Student: The target is a DUF6985 domain-containing protein from Eubacteriales. Which part of its surface does our nanobody cover?

Target: MEKKCQDAVFGTMTYKHGWRKKETLTLFEKEWPVTISAAAYREEPITQEEKSSYQNFVEHTTKLMKIAEQQLKEYVCENLVELKEYDPNIDAESLENYVTPKTLLFQQDGTTLLLLECTWDDENGIAVKLLPEIAIGAQDLFL

Starting nanobody: EVQLVESGGGLVQAGGSLRLSCVASGIGASLDLMAWYRQPPGNERDWVATIFGDKTFYADSVKGRFTVSRDNAKNTLYLQMNSLEPEDTATYYCWDYLDRIWGQGTLVTVSS

Predicted starting complex, target first:
């Protein structure tokens, strides 16, 4: 039985391991289907911190996506030798071929994470923290 | 093209206050997504505070003591530091996330 809510900020959400909806996100000049997720334990209401962080994301989407692109490019360049052990063809100038954004996660404390699959780590993927500060690393560092 | 210049550092007694300034200049300069970082002697740079549109965020170690603000007319970012502790001793940098530039830093020394 899937539960739905109507949130004043997020709109209509469906509960499935958190509150979720589908959207389109532009990254590396390509459009990607992504899940918007507001973290919740046992169908608890979306927090005010989550609503505030989502409003911030919507207001600044273009700037935040440019920052995410820069973070991903720097990460690959800085770790290129190691990453090529896992994907020898990796190329920082065509990252749209090596990363796939999947989830934009809004955590209960107001943290915003962009979660991506990547070709160099099928198990952990990669994440870009966009709020409260900018950071990048394997997803499990932030979850 | 965009340049950041910090100022306002100096020597201050523990418990004192200091206000740092970061002046942005150049074509396209914006204070929309900025941060303060600090580098304690012999250590790496640590995040201090972020200003993001009209919202501000702080590291736990400075929350309640430091306030970031902005004056768009002067193209200046401020860090008001109150209740300073010796552990706040560091070179303070402003950072422009979008243009990926640092200022040159301003030294804050907090004495016992």
């Amino acid at each position: 039985m899937e539960k739905k809510c109507q949130d004043a900020v997020f709109g209509t959400m469906t509960y499935k391991h958190g509150w979720r909806k589908k959207e389109t996100l532009t990254l590396f000049e390509k459009e990607w289907p992504v899940t918007i997720s507001a973290a919740a334990y046992r169908e608890e209401p979306i927090t005010q911190e989550e609503k505030s962080s989502y409003q911030n994301f919507v207001e600044h989407t273009t700037k935040l996506m440019k920052i995410a692109e820069q973070q991903l490019k720097e990460y690959v360049c800085e770790n290129l030798v190691e990453l090529k052990e896992y994907d020898p063809n990796i190329d920082a100038e065509s990252l749209e071929n090596y990363v796939t954004p999947k989830t934009l996660l809004f955590q209960q404390d107001g943290t915003t994470l962009l979660l991506l699959e990547c070709t160099w780590d099928d198990e952990n993927g990669i994440a870009v923290k966009l709020l409260p500060e900018i950071a990048i690393g394997a997803q499990d560092l932030f979850l | 093209e965009v340049q950041l210049v910090e100022s306002g550092g100096g020597l201050v007694q523990a418990g004192g206050s200091l206000r740092l300034s970061c002046v942005a200049s150049g074509i396209g300069a914006s204070l929309d997504l900025m941060a303060w970082y600090r580098q304690p002697p012999g250590n790496e740079r640590d995040w201090v505070a972020t200003i993001f549109g009209d919202k501000t965020f702080y590291a736990d170690s400075v929350k309640g003591r430091f306030t970031v603000s902005r004056d768009n007319a002067k193209n200046t970012l401020y860090l008001q530091m109150n209740s300073l502790e010796p552990e706040d001793t560091a070179t303070y940098y402003c950072w422009d996330y979008l243009d990926r530039i640092w200022g040159q830093g301003t030294l804050v020394t907090v004495s016992s």

Tutor: A helical face including target N56, K63, L64 and I67, plus the neighbouring strand and loop from L131 to I134. All structures and binding effects here are computed rather than measured, so they may be mistaken. We compare each candidate with the reference, the best design so far.

Student: Binder R100, in CDR3, lies against target Q70 and forms a salt bridge with E74. Does R100Q sacrifice binding strength?

Tutor: No, predicted strength improves greatly, and this becomes the reference. Glutamine contacts target I67 and hydrogen-bonds to Q70. The binder also shifts, its D32 trading target K63 for H60, so the gain may reflect better overall seating.

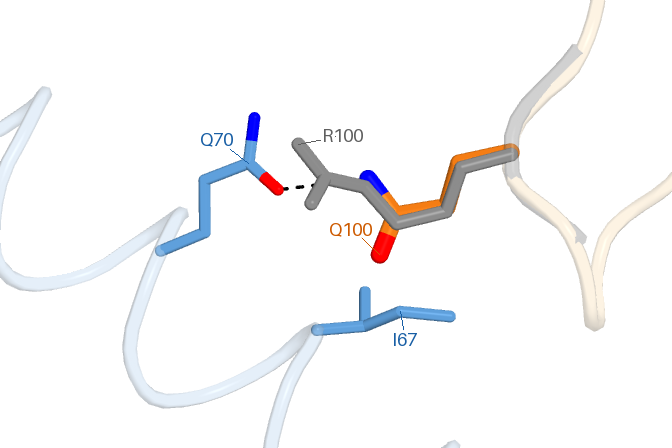
R100Q near target I67 and Q70, with the old binder overlaid on the new pose, the old side chain gray, the new orange and target residues blue. The close-ups each come from a single predicted structure, whose polar contacts are dashed; some don't hold up in repeat predictions, and the text doesn't count them.

Student: Binder L98, in CDR3, rests against target H60 and K63. Does L98H bind less well than the reference?

Tutor: Yes, far less well in the prediction, with no reliable pose. A polar imidazole may be a poor substitute for leucine's hydrophobic surface.

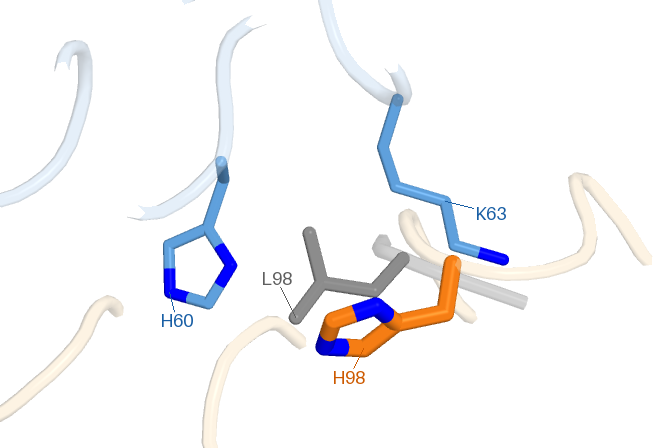
L98H beside target H60 and K63.

Student: Binder F52, in CDR2, touches target S52, S53, N56 and L131. Does F52I leave binding unchanged?

Tutor: No, predicted binding drops sharply, and no convincing placement emerges. Shorter, beta-branched isoleucine probably cannot fill the ring's space.

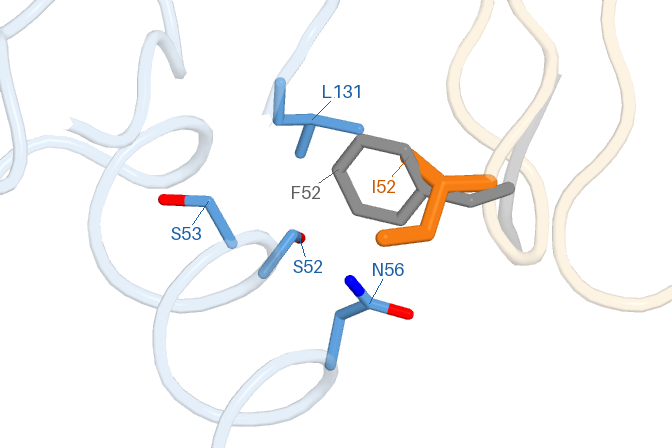
F52I overlaid on the earlier pose, with target S52, S53, N56 and L131.

Student: Binder F57, in CDR2, sits against target G110 and P132. How would you characterise F57Y?

Tutor: Neutral: predicted binding is about the same, so phenylalanine stays. Tyrosine keeps the contact with target P132 but not G110, suggesting that a ring against the proline matters more.

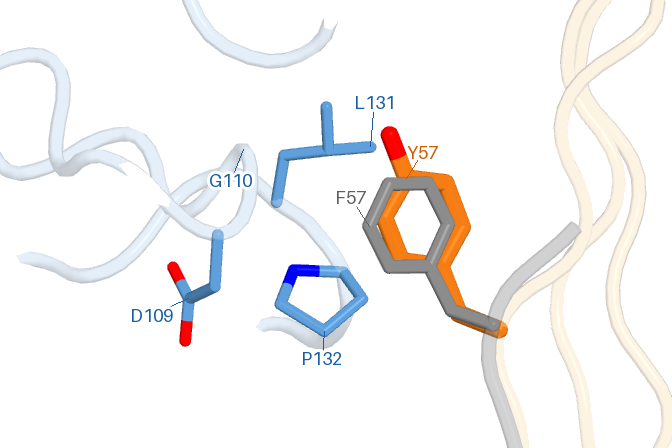
F57Y with target D109, G110, L131 and P132.

Student: Back at binder L98, against target H60 and K63, does L98I strengthen or weaken the complex?

Tutor: It greatly weakens the modelled complex, leaving the pose uncertain. Isoleucine is just as greasy but branches nearer the backbone, so shape seems to matter too.

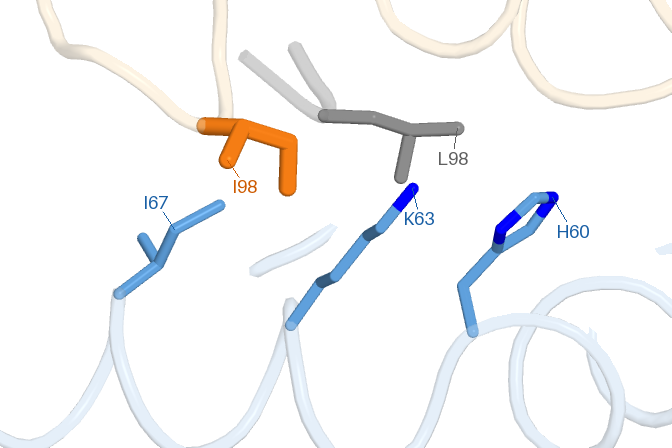
L98I near target H60, K63 and I67.

Student: Binder Y97, in CDR3, contacts target I134 and hydrogen-bonds to the backbone of P132 and E133. Does Y97S sacrifice strength?

Tutor: Yes, much of the predicted strength goes, and no dependable pose remains. Serine keeps a hydroxyl but presumably lacks the reach and packing surface for that loop.

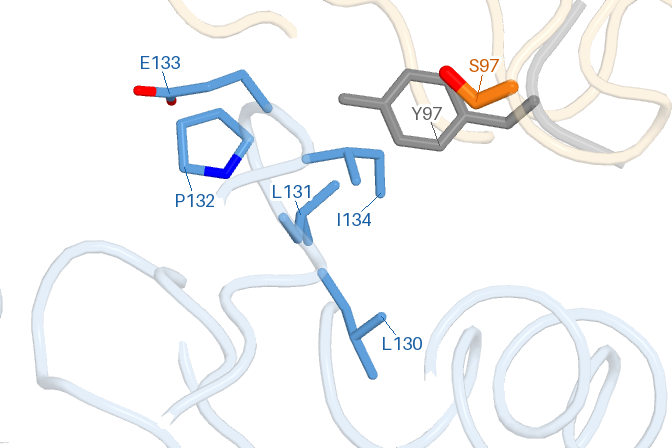
Y97S with the target stretch from L130 to I134.

Student: Does L98P, replacing the binder leucine against target H60 and K63, bind less well than the reference?

Tutor: Yes, it is predicted to bind far worse, with no clear placement. Proline shortens the side chain's reach and constrains the backbone, which could distort CDR3.

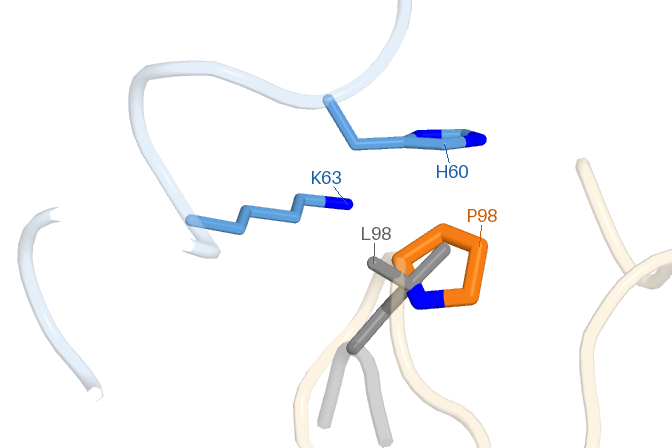
L98P beside target H60 and K63.

Student: Does L98Y, at the same contact with target H60 and K63, leave binding unchanged?

Tutor: No, computed binding falls steeply. There is no trustworthy pose to explain why, though tyrosine's hydroxyl might land where it lacks room or a partner.

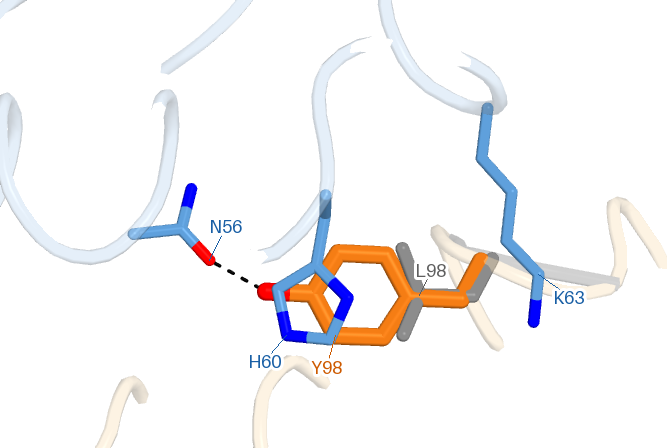
L98Y near target N56, H60 and K63.

Student: Binder K55, in CDR2, leans on target S52. What is the effect of K55Y?

Tutor: Neutral: predicted binding hardly moves, and the mutation is not kept. Tyrosine spreads over target Q48, E49 and S52 and hydrogen-bonds to E49. Perhaps those contacts only repay the cost of displacing water from a polar surface.

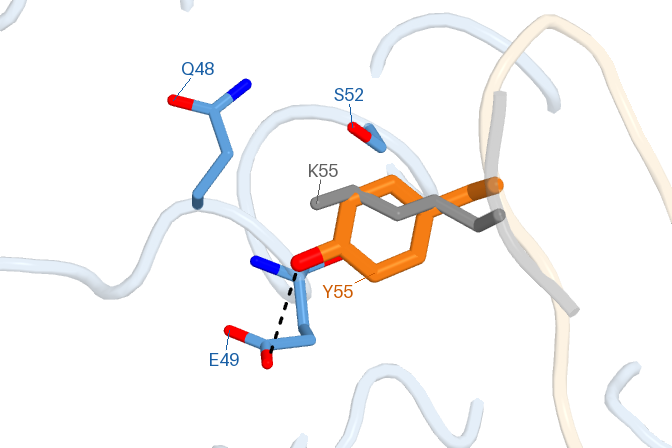
K55Y with target Q48, E49 and S52.

Student: Binder D32, in CDR1, hydrogen-bonds to target H60 but lies near E59, another negative charge. Does D32L strengthen or weaken the complex?

Tutor: It weakens the predicted complex severely, and the pose becomes unreliable. Any relief from repulsion seems outweighed by putting a hydrophobic group among polar neighbours.

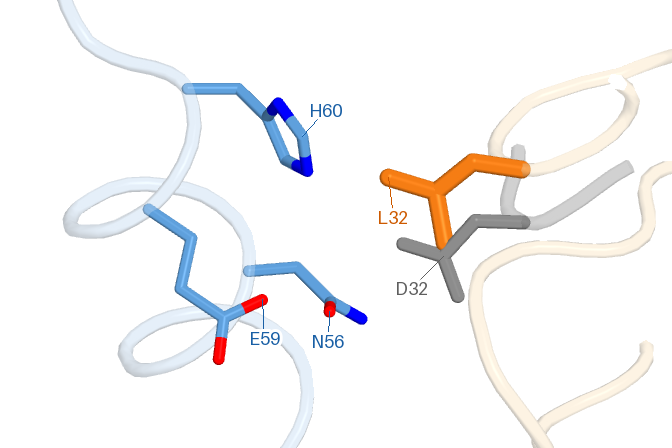
D32L near target N56, E59 and H60.

Student: Binder D99, in CDR3, forms a salt bridge with target K63. Does D99S sacrifice strength?

Tutor: Yes, the predicted loss is large, with no settled placement. Serine cannot supply the charge pairing, which may help anchor this reference.

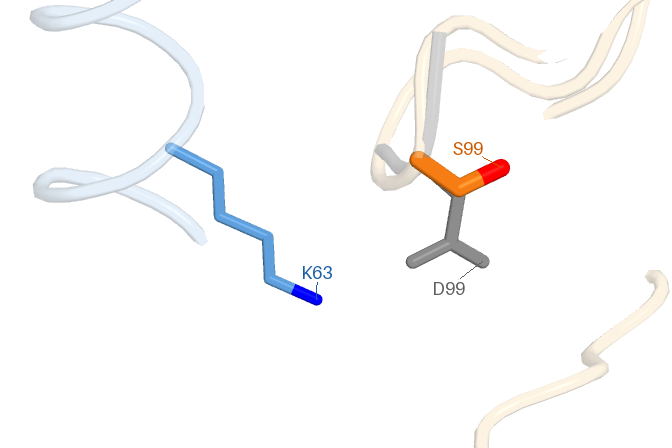
D99S overlaid on the earlier pose, with target K63.

Student: Binder F52 still touches target S52, S53, N56 and L131. Does F52L bind less well than the reference?

Tutor: Yes, less well by prediction. Leucine contacts target H60 instead, and the binder shifts, returning its D32 to target K63. Leucine seems easier to accommodate than isoleucine, yet misses the ring's broad packing.

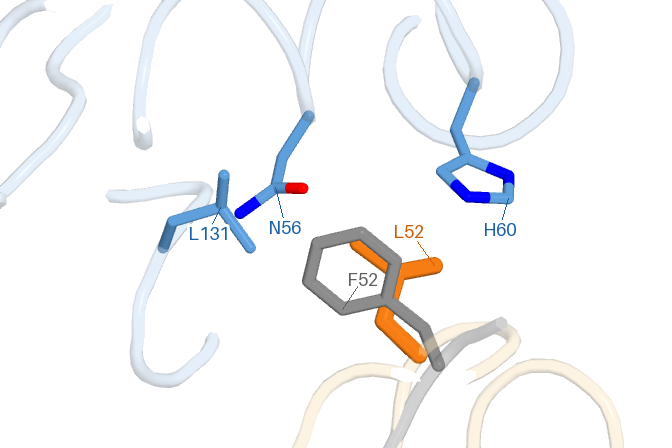
F52L with target N56, H60 and L131, the old binder overlaid on the new pose.

Student: Binder K55 still leans on target S52. Does K55Q leave binding unchanged?

Tutor: No, predicted binding rises greatly, and K55Q joins R100Q in the reference. Glutamine keeps the target S52 contact and hydrogen-bonds to E49, S53, N56 and the E49 backbone. Binder F52 also gains a backbone hydrogen bond with target N56. Glutamine's amide both donates and accepts hydrogen bonds, which probably suits this polar stretch of helix.

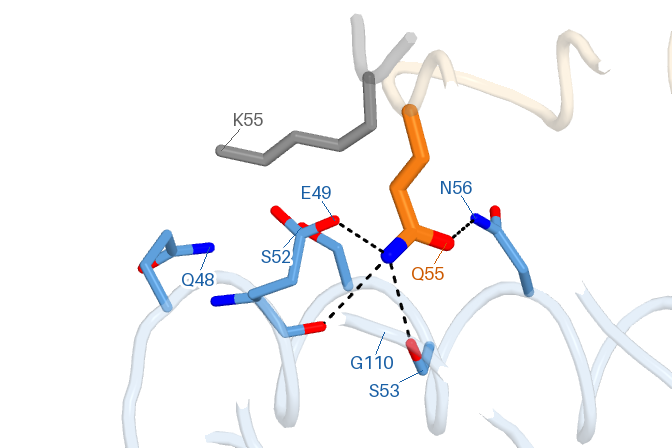
K55Q among target E49, S52, S53 and N56.

Student: How would you characterise L98F, where the binder's leucine meets target H60 and K63?

Tutor: Favourable: predicted binding improves, and this candidate becomes the reference. Phenylalanine keeps those contacts and reaches target L64 and I67. That hydrophobic packing apparently outweighs losing the binder's D32 hydrogen bond and D99 salt bridge. Unlike histidine and tyrosine, it brings a ring without polar groups.

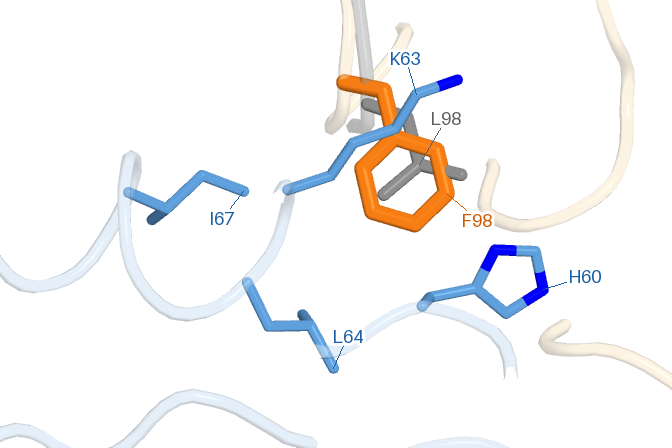
L98F with target H60, K63, L64 and I67.

Student: Binder F52 now nestles against target N56, H60, L64 and L131. Does F52W strengthen or weaken the complex?

Tutor: It weakens the modelled complex. Tryptophan retains the backbone hydrogen bond with target N56 and reaches the target's F57, but loses H60. The larger ring probably fits less neatly.

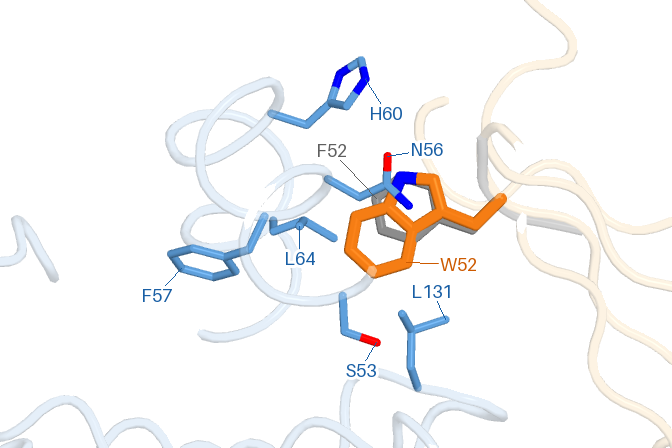
F52W among target N56, F57, H60, L64 and L131.

Student: Binder D54, in CDR2, only grazes target S52 and N56. Does D54A sacrifice strength?

Tutor: No, predicted strength is roughly preserved, and the reference stands. Alanine makes no consistent target contact, suggesting that this side chain contributes little.

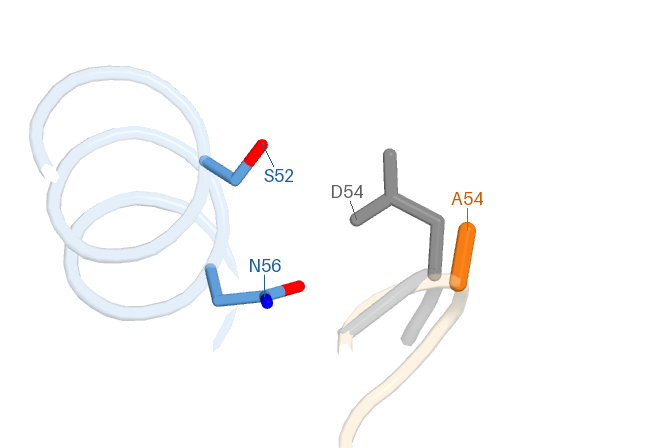
D54A near target S52 and N56.

Student: Does F52E, replacing the binder's ring against target N56, H60, L64 and L131, bind less well than the reference?

Tutor: Yes, it is expected to bind far worse. Glutamate hydrogen-bonds to target S52 and still touches N56 and L131, but loses H60 and L64, while binder Q55 loses its bonds to target E49. A charge is probably costly in this partly hydrophobic site.

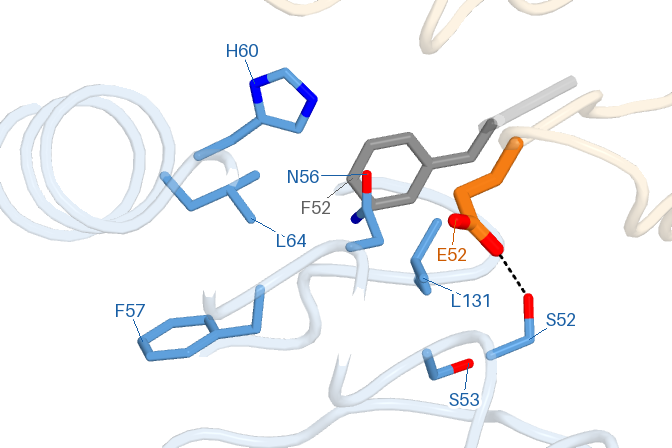
F52E among target S52, N56, H60, L64 and L131.

Student: Binder G53, in CDR2, just brushes target N56. Does G53A leave binding unchanged?

Tutor: Yes, essentially unchanged in the prediction, so glycine stays. Alanine also only skims target N56, so its methyl group seems merely tolerated. Hydrogen bonds appear from binder D32 to target H60 and from binder D54 to target S52 and N56, without evident benefit.

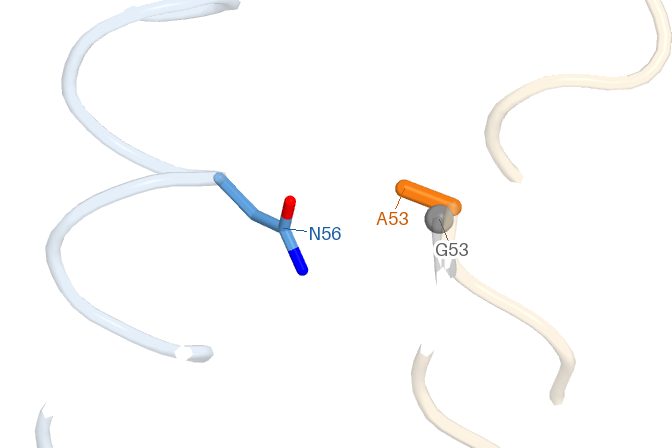
G53A beside target N56.

Student: Which design comes out best overall?

Tutor: K55Q/L98F/R100Q, which has a confidently modelled interface and is predicted to bind far better than the start.

Final nanobody: EVQLVESGGGLVQAGGSLRLSCVASGIGASLDLMAWYRQPPGNERDWVATIFGDQTFYADSVKGRFTVSRDNAKNTLYLQMNSLEPEDTATYYCWDYFDQIWGQGTLVTVSS

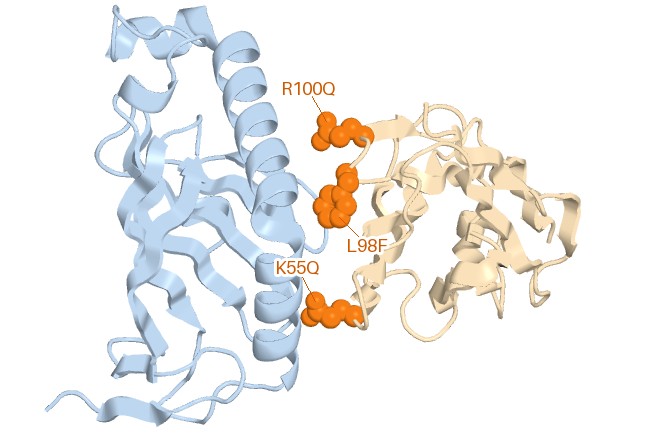
The whole final complex, with the target pale blue, the binder pale orange and the side chains of K55Q/L98F/R100Q as orange spheres.

Student: What does this target want from a binder?

Tutor: The predictions favour phenylalanine at binder positions 52 and 98, covering the patch around target H60, L64, I67 and L131, and glutamine at 55 for the polar helix from target E49 to N56. Binder W47, T50, Y97 and an aromatic ring at 57 hold the target loop from P132 to I134. Glutamine is preferred to arginine at binder position 100, perhaps for seating, since it is not a main contact in the final complex.

They also favour keeping binder D32 and D99, although both were tested before L98F altered their contacts. The small substitutions at binder positions 53 and 54 make little difference. The changes to avoid are aliphatic, oversized or acidic replacements at 52, polar rings, isoleucine or proline at 98, and shrinking Y97 to serine.